Engineer: Our nanobody covers a mostly helical surface, rich in aromatic side chains, on an X8 domain-containing protein from the 50 kb inversion clade.

Target: MAKSTSSLVFLFIFPLLLSCNNLGRNVKFAYGLEAQKSWCVAKPSSSDSTLENNIQYACSILGDCKMIQPGGSCFDPNNLLNHASVVMNQYYAFSGGNGWNCYFAGSGLIAVSDPSYDNCKYA

Starting nanobody: QVQLVESGGGLVQAGGSLRLSCAASGSLSSFDVVGWYRQAPGKERELVAAINIGGGKTYYADSVKGRFTISRDNAKNTVYLQMNSLKPEDTAVYYCAAPDRYIPYLYWGQGTQVTVSS

Folding the sequences together gives this model.
């Protein structure tokens, strides 16, 4: 069988070093584990109206979406899917990167690979 | 349904200070972010400051950096905006707002008027 001391983290959603309760979502490992970074992007199946609403909403929360405007580092490719993904992720990262911060009424998708490209850096 | 209620607005001389409060009717910890916004006459509503409720990370608009401080008190279910060195251009209705966790919707307070006289 695989050596599973660290893998049981996921099976138990591990308690604190000595705790077995699993009462919270807390990852129970206090040492040696790196938090895996994740990003929020728009689902490719999202309608244009959903993507437009997500852009307006995410931009209103943090107030600055110049990166998806003409001349911005994330403007190209100039399409709603790209622009929504950038600003949805900006909100996701500021809000704490919880799964529900990427829900967006079912239009958000968690990515575990950095979606940054060229000069467009995702937060 | 959680409600947000602003208070602490009023008339103040330029250079003065005010502290705004945004009280949540339920638990503040049910929100991930709370922001303060303002709308001056004839202008669009703008974000002034925001705070991540869990971790305390903050954001400030450039126009208020160094003068305004956002904070929270989870035990009182309240977010504060301390406004120092007030200028006439800070005159606006101030709103607190919080995003819904699941849908692209902001819960808004009713607003409190801040007037800075020269």

Analyst: Every structure and outcome here is computed rather than measured. Numbering is sequential along each chain, not by antibody convention.

Engineer: The first candidate is Asn52Ser + Gly54Ser + Tyr105Lys. In CDR2, Asn52 hydrogen-bonds to the backbone of target Phe94 and Ser95, and Gly54 has no steady contact. In CDR3, Tyr105 grazes target Tyr57. Stronger binder, weaker, or no change?

Analyst: Weaker, by prediction. The serines share those backbone bonds and Lys105 still grazes target Tyr57, but packing on target Trp100 thins, perhaps explaining the loss.

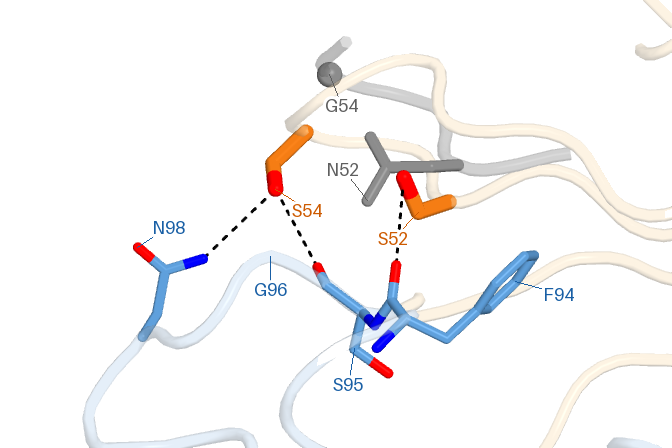
Asn52Ser and Gly54Ser near target Phe94 and Ser95, with old side chains gray, new ones orange and target residues blue. Throughout, dashed lines are the polar contacts of just the one model drawn; the discussion ignores those that don't recur across predictions.

Engineer: CDR1's Val33 lies against target Phe94 and Ser95, and CDR3's Arg101 and Pro104 against target Trp100, Tyr57 and Phe104. How does Val33Ile + Arg101Tyr + Pro104Asn change binding?

Analyst: It sharply erodes predicted binding. Ile33 adds target Tyr91 and Tyr101 keeps Trp100, but Asn104 loses target Phe104. A polar residue may suit that aromatic patch poorly.

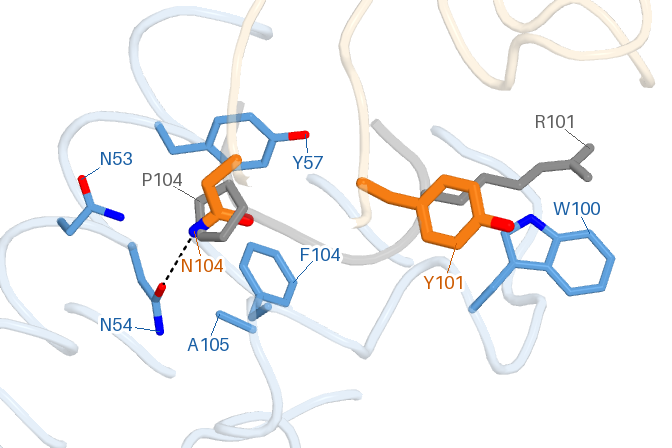
Pro104Asn and Arg101Tyr near target Tyr57, Trp100 and Phe104.

Engineer: CDR2's Tyr59 rests on target Phe94. Does Asn52Ser + Gly54Ser + Tyr59Asn disrupt association?

Analyst: No, predicted association is promoted, and this becomes the parent sequence. Asn59 keeps that contact and hydrogen-bonds to the backbone of target Leu62. Since the serines also appeared in the first candidate, that bond is a plausible contributor.

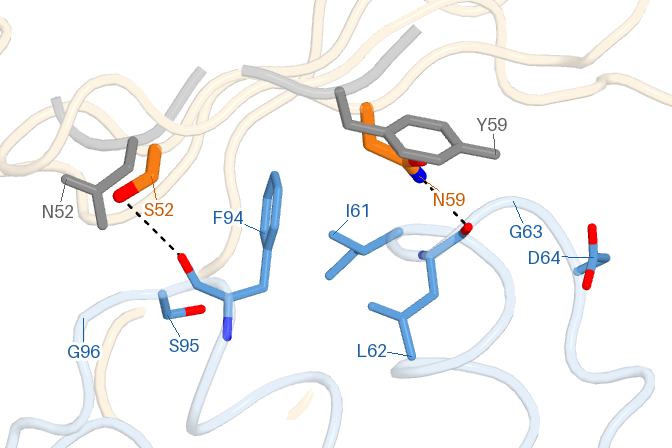
Tyr59Asn and Asn52Ser near target Leu62 and Phe94.

Engineer: Besides Asn59's contacts and Arg101's with target Trp100, Tyr102 touches target Trp100 and Tyr103 and pairs backbones with Ala105. How does Asn59Tyr + Arg101Tyr + Tyr102Gly compare?

Analyst: It falls far short in predicted affinity. The pose shifts, Tyr101 moves toward target Asn54 and Phe104, and Gly102 scarcely touches anything. Losing both backbone bonds probably matters.

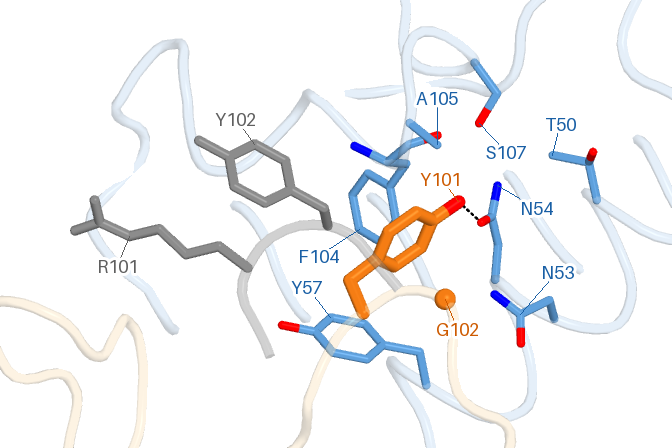
Arg101Tyr and Tyr102Gly near target Asn54 and Phe104, with the old binder laid onto the new pose.

Engineer: Pro104 sits against target Tyr57 and Phe104, while Tyr105 only brushes Tyr57. Does Pro104Arg + Tyr105Trp improve affinity?

Analyst: No, predicted affinity drops. Arg104 gains hydrogen bonds to target Asn54 and Phe104, and Trp105 stays peripheral, but Tyr102 loses its backbone pairing. Proline may help shape the loop.

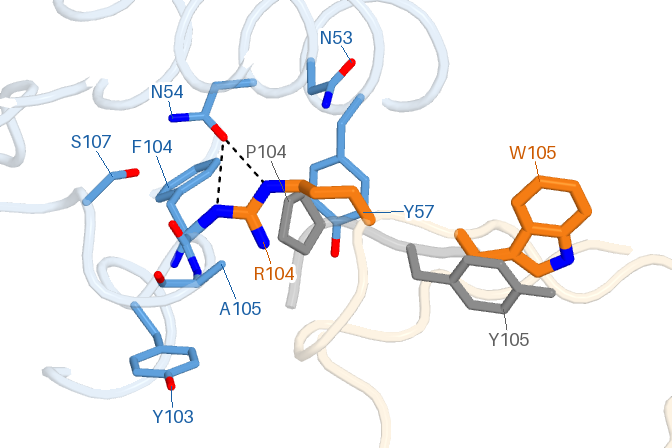
Pro104Arg and Tyr105Trp near target Asn54, Tyr57 and Phe104.

Engineer: Asn59 and Tyr102 make their backbone bonds, and CDR3's Asp100 skims target Tyr57. Is Asn59Ser + Asp100Ser + Tyr102Phe less sticky?

Analyst: Yes, much less sticky in the prediction. Ser100's backbone bonds to target Tyr57, but Ser59 misses target Leu62 and Phe102 loosens from target Tyr103 and Ala105. Either loss could contribute.

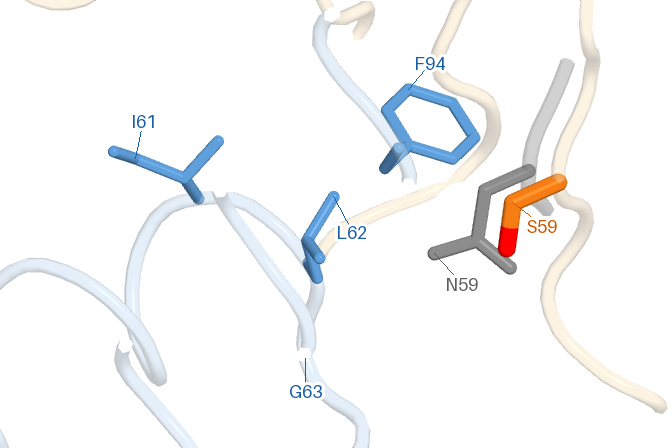
Asn59Ser near target Leu62 and Phe94.

Engineer: CDR2's Thr58 grazes target Phe94, and Arg101 leans on target Trp100. Is Thr58Met + Arg101Tyr stronger, weaker or unchanged?

Analyst: Far weaker, as modelled. Met58 finds no steady contact, Tyr101 again moves toward target Asn54, and binder Asp32 loses target Trp100. The pose shifts, which may cost more than the new contacts repay.

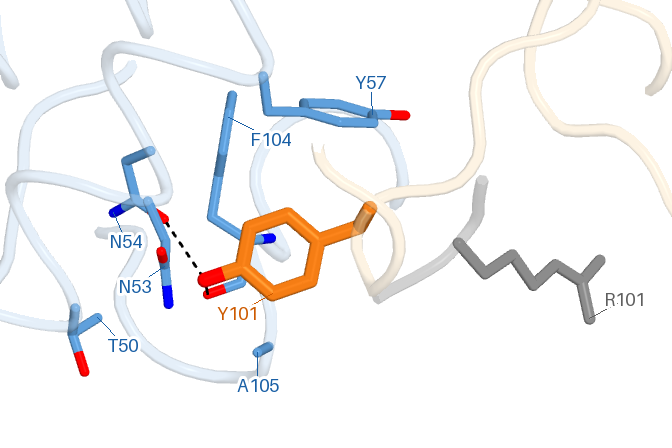
Arg101Tyr near target Asn54 and Phe104, with the old binder laid onto the new pose.

Engineer: Next to the peripheral Tyr105, Leu106 nestles against target Tyr57 and Ile61. What does Tyr105Gly + Leu106Pro do?

Analyst: It severely erodes predicted binding, and no reliable arrangement emerges. Glycine's flexibility and proline's backbone constraint might distort CDR3.

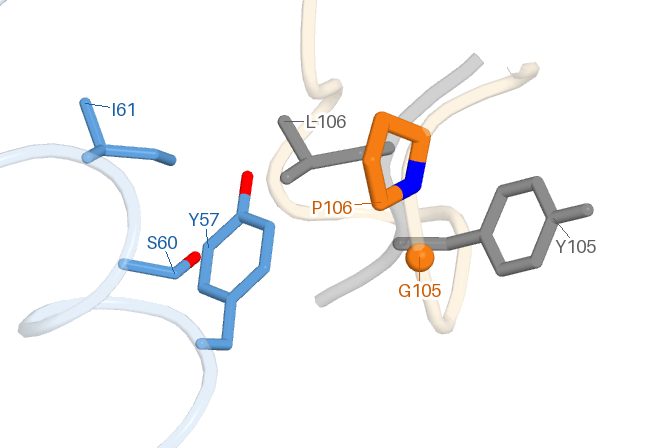
Leu106Pro and Tyr105Gly near target Tyr57 and Ile61, with the variant laid onto the earlier pose.

Engineer: Does Tyr105Lys alone, replacing that light touch on target Tyr57, disrupt association?

Analyst: No, computed association improves, so it joins the parent sequence. Lys105 remains peripheral and Ser52 loses a hydrogen bond, so contacts don't explain the gain. This differs from the first candidate only by Asn59, which supports that residue's value.

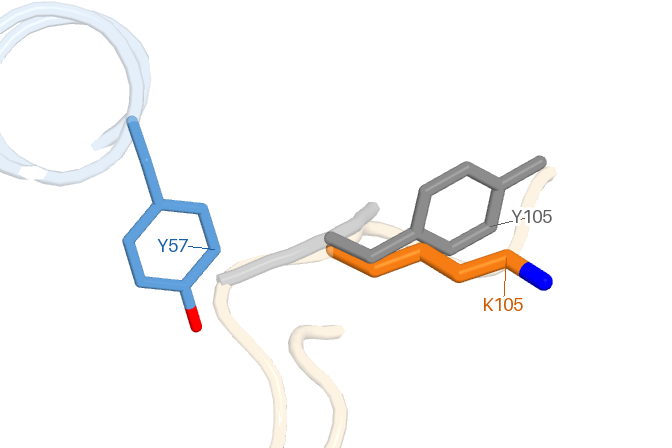
Tyr105Lys beside target Tyr57.

Engineer: Val33 touches target Phe94 and Ser95. How does Val33Ile compare with the parent sequence?

Analyst: It matches closely in predicted affinity and is not kept. Isoleucine also reaches target Ile61 and Tyr91, so there seems to be room, without a reward for filling it.

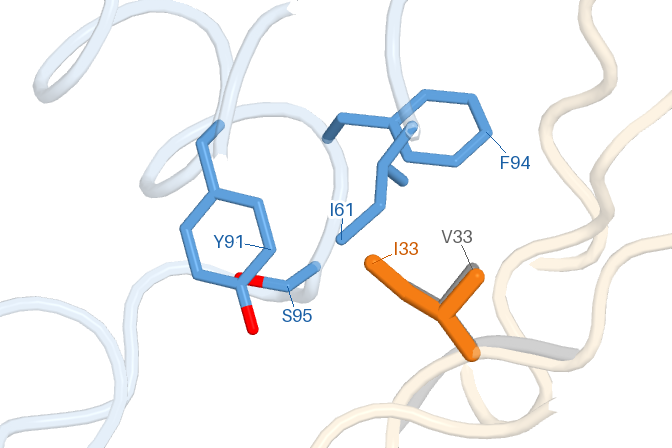
Val33Ile among target Ile61, Tyr91, Phe94 and Ser95.

Engineer: CDR3's Pro99 contacts target Tyr57, Ile61 and Tyr91, and Arg101 contacts target Trp100. Does Pro99Ala + Arg101Tyr improve affinity?

Analyst: Yes, predicted affinity improves, and both enter the parent sequence. Ala99 keeps only target Tyr57, Tyr101 lies against target Trp100 and Tyr103, and Asp32 bonds to target Tyr91. Earlier Arg101Tyr candidates all retained Pro99, so alanine may let the loop accommodate tyrosine, though neither mutation is isolated.

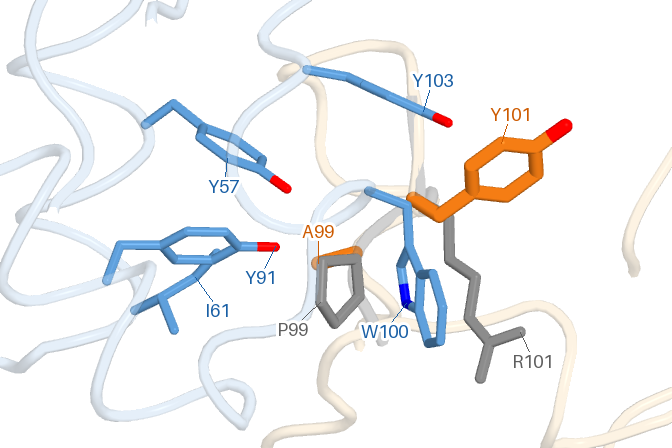
Pro99Ala and Arg101Tyr near target Tyr57, Trp100 and Tyr103.

Engineer: Is Tyr101Asn, replacing that ring against target Trp100 and Tyr103, less sticky?

Analyst: No, about equally sticky by prediction, so tyrosine stays. The asparagine contacts target Tyr57 and Tyr91 instead and bonds to the target backbone at Asn101, Phe104 and Ala105. Polar contacts apparently compensate for aromatic packing.

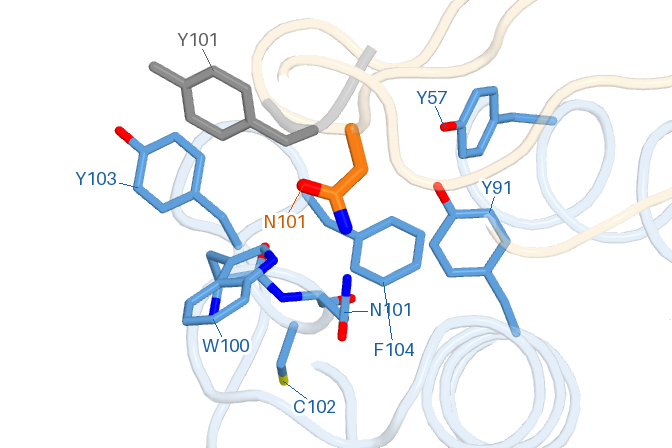
Tyr101Asn near target Tyr57, Trp100 and Phe104, with the old binder laid onto the new pose.

Engineer: Leu106 still sits against target Tyr57 and Ile61. Is Leu106Met stronger, weaker or unchanged?

Analyst: Much weaker, in the prediction. Methionine touches the same residues, so contacts don't explain it. Leucine's branched shape may fit better.

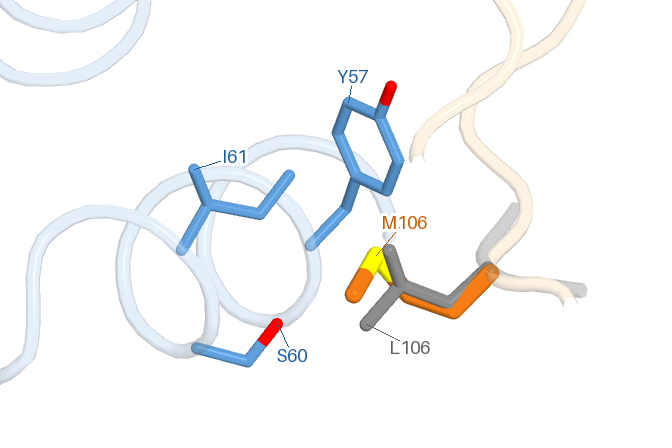
Leu106Met beside target Tyr57 and Ile61.

Engineer: Val33 now touches target Ile61 and Phe94, Ser54 bonds to target Ser95 and Asn98, and Tyr102 holds target Tyr103 and Ala105. What does Val33Ile + Ser54Gly + Tyr102Ser do?

Analyst: It leaves predicted binding about as is, and the parent sequence stays. Positions 54 and 102 largely disengage, and Asn59 loses its backbone bond. Added packing on target Ile61 and Tyr91 may compensate, so none of those lost contacts looks indispensable.

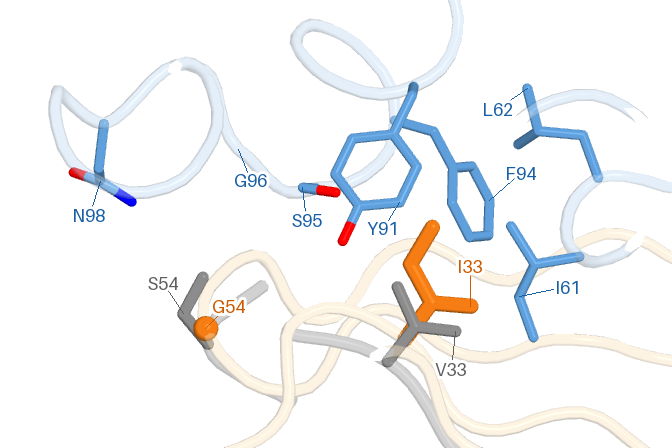
Val33Ile and Ser54Gly near target Tyr91, Ser95 and Asn98.

Engineer: Pro104 contacts target Tyr57, Phe104 and Ala105, and its backbone bonds to target Asn53. Does Pro104Leu disrupt association?

Analyst: Yes, modelled association is disrupted. Leucine keeps the packing, but that bond and Tyr102's backbone pairing disappear, again suggesting that proline shapes the loop.

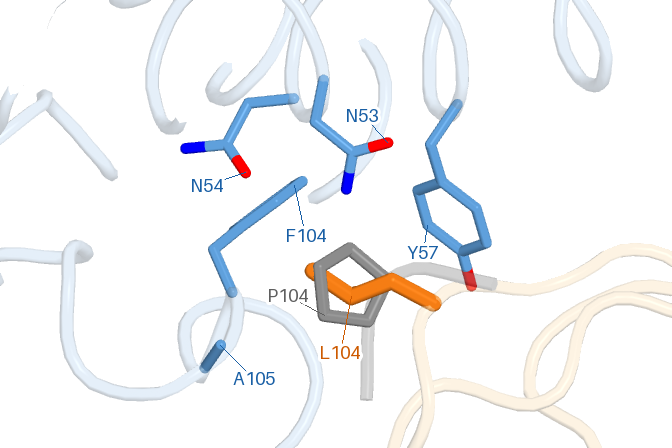
Pro104Leu near target Asn53, Tyr57 and Phe104.

Engineer: How does Leu106Phe compare, at the contact with target Tyr57 and Ile61?

Analyst: It falls far below the parent sequence in predicted affinity. The ring touches target Ser60 and Ile61 but loses Tyr57, suggesting a poor fit.

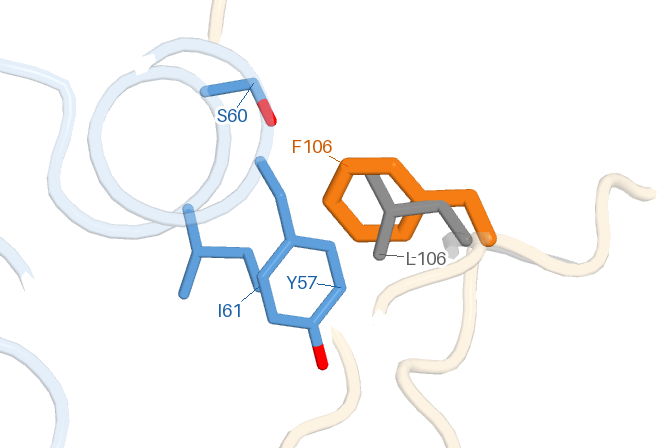
Leu106Phe beside target Tyr57, Ser60 and Ile61.

Engineer: CDR2's Gly55 has no steady contact, while Asn59 bonds to target Leu62 and touches Phe94. Does Gly55Ser + Asn59Tyr improve affinity?

Analyst: No, predicted affinity drops steeply. Ser55 merely brushes the target, and Tyr59 keeps target Phe94 without the Leu62 bond. That fits a preference for asparagine, though losing glycine could also strain the turn.

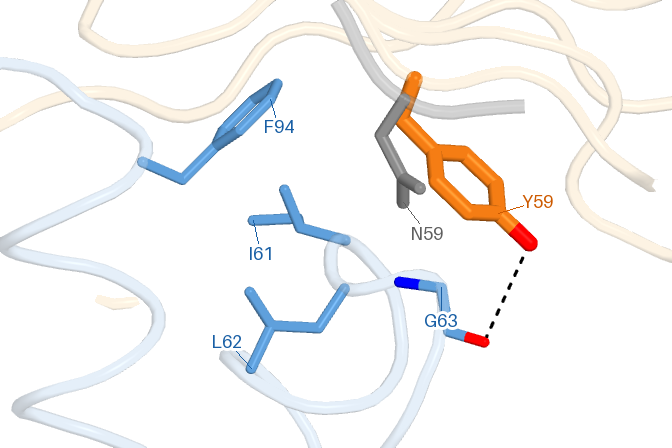
Asn59Tyr near target Leu62 and Phe94.

Engineer: Is Leu106Trp, at leucine's seat against target Tyr57 and Ile61, less sticky?

Analyst: Yes, far less sticky, as computed. Tryptophan keeps both, adds target Ser60 and bonds to Tyr57's backbone, while Asn59 switches from target Leu62 to Ile61. Shape seems to matter more here than added contact.

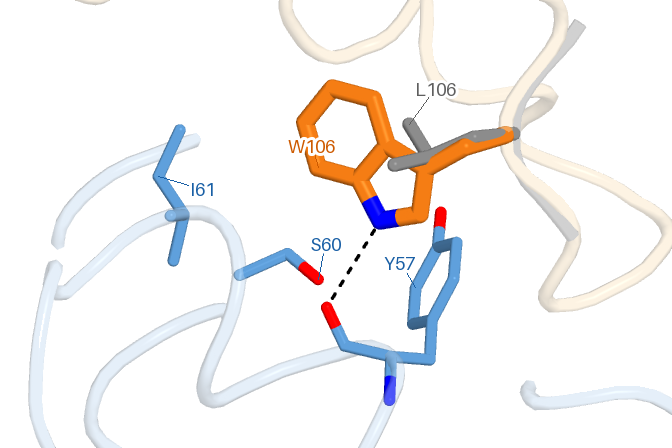
Leu106Trp beside target Tyr57, Ser60 and Ile61.

Engineer: Which design comes out best overall?

Analyst: The one carrying Asn52Ser + Gly54Ser + Tyr59Asn + Pro99Ala + Arg101Tyr + Tyr105Lys. It is predicted to bind far better than the start, with a confidently modelled interface.

Final nanobody: QVQLVESGGGLVQAGGSLRLSCAASGSLSSFDVVGWYRQAPGKERELVAAISISGGKTNYADSVKGRFTISRDNAKNTVYLQMNSLKPEDTAVYYCAAADYYIPKLYWGQGTQVTVSS

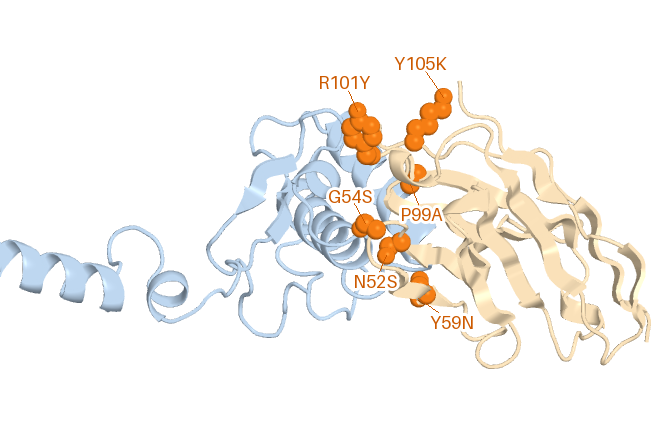
The final complex, with the target pale blue, the binder pale orange and side chains that differ from the start as orange spheres.

Engineer: What does this target want from a binder?

Analyst: The predictions favor binder Leu106 against target Tyr57 and Ile61, and Pro104 against target Tyr57 and Phe104. Around target Phe94, they favor valine or isoleucine at binder position 33, the small polar Ser52, and Asn59 reaching the target backbone. Binder Asp32 and framework Tyr37 supply hydrogen bonds, though neither is varied. With Ala99, binder position 101 accepts tyrosine or asparagine, and the peripheral 105 favors lysine over tyrosine once Asn59 is present.

The predictions argue against methionine or aromatics at binder position 106, replacing Pro104, restoring Tyr59, and combining Tyr101 with Pro99. Extra contacts alone are a poor guide on this surface.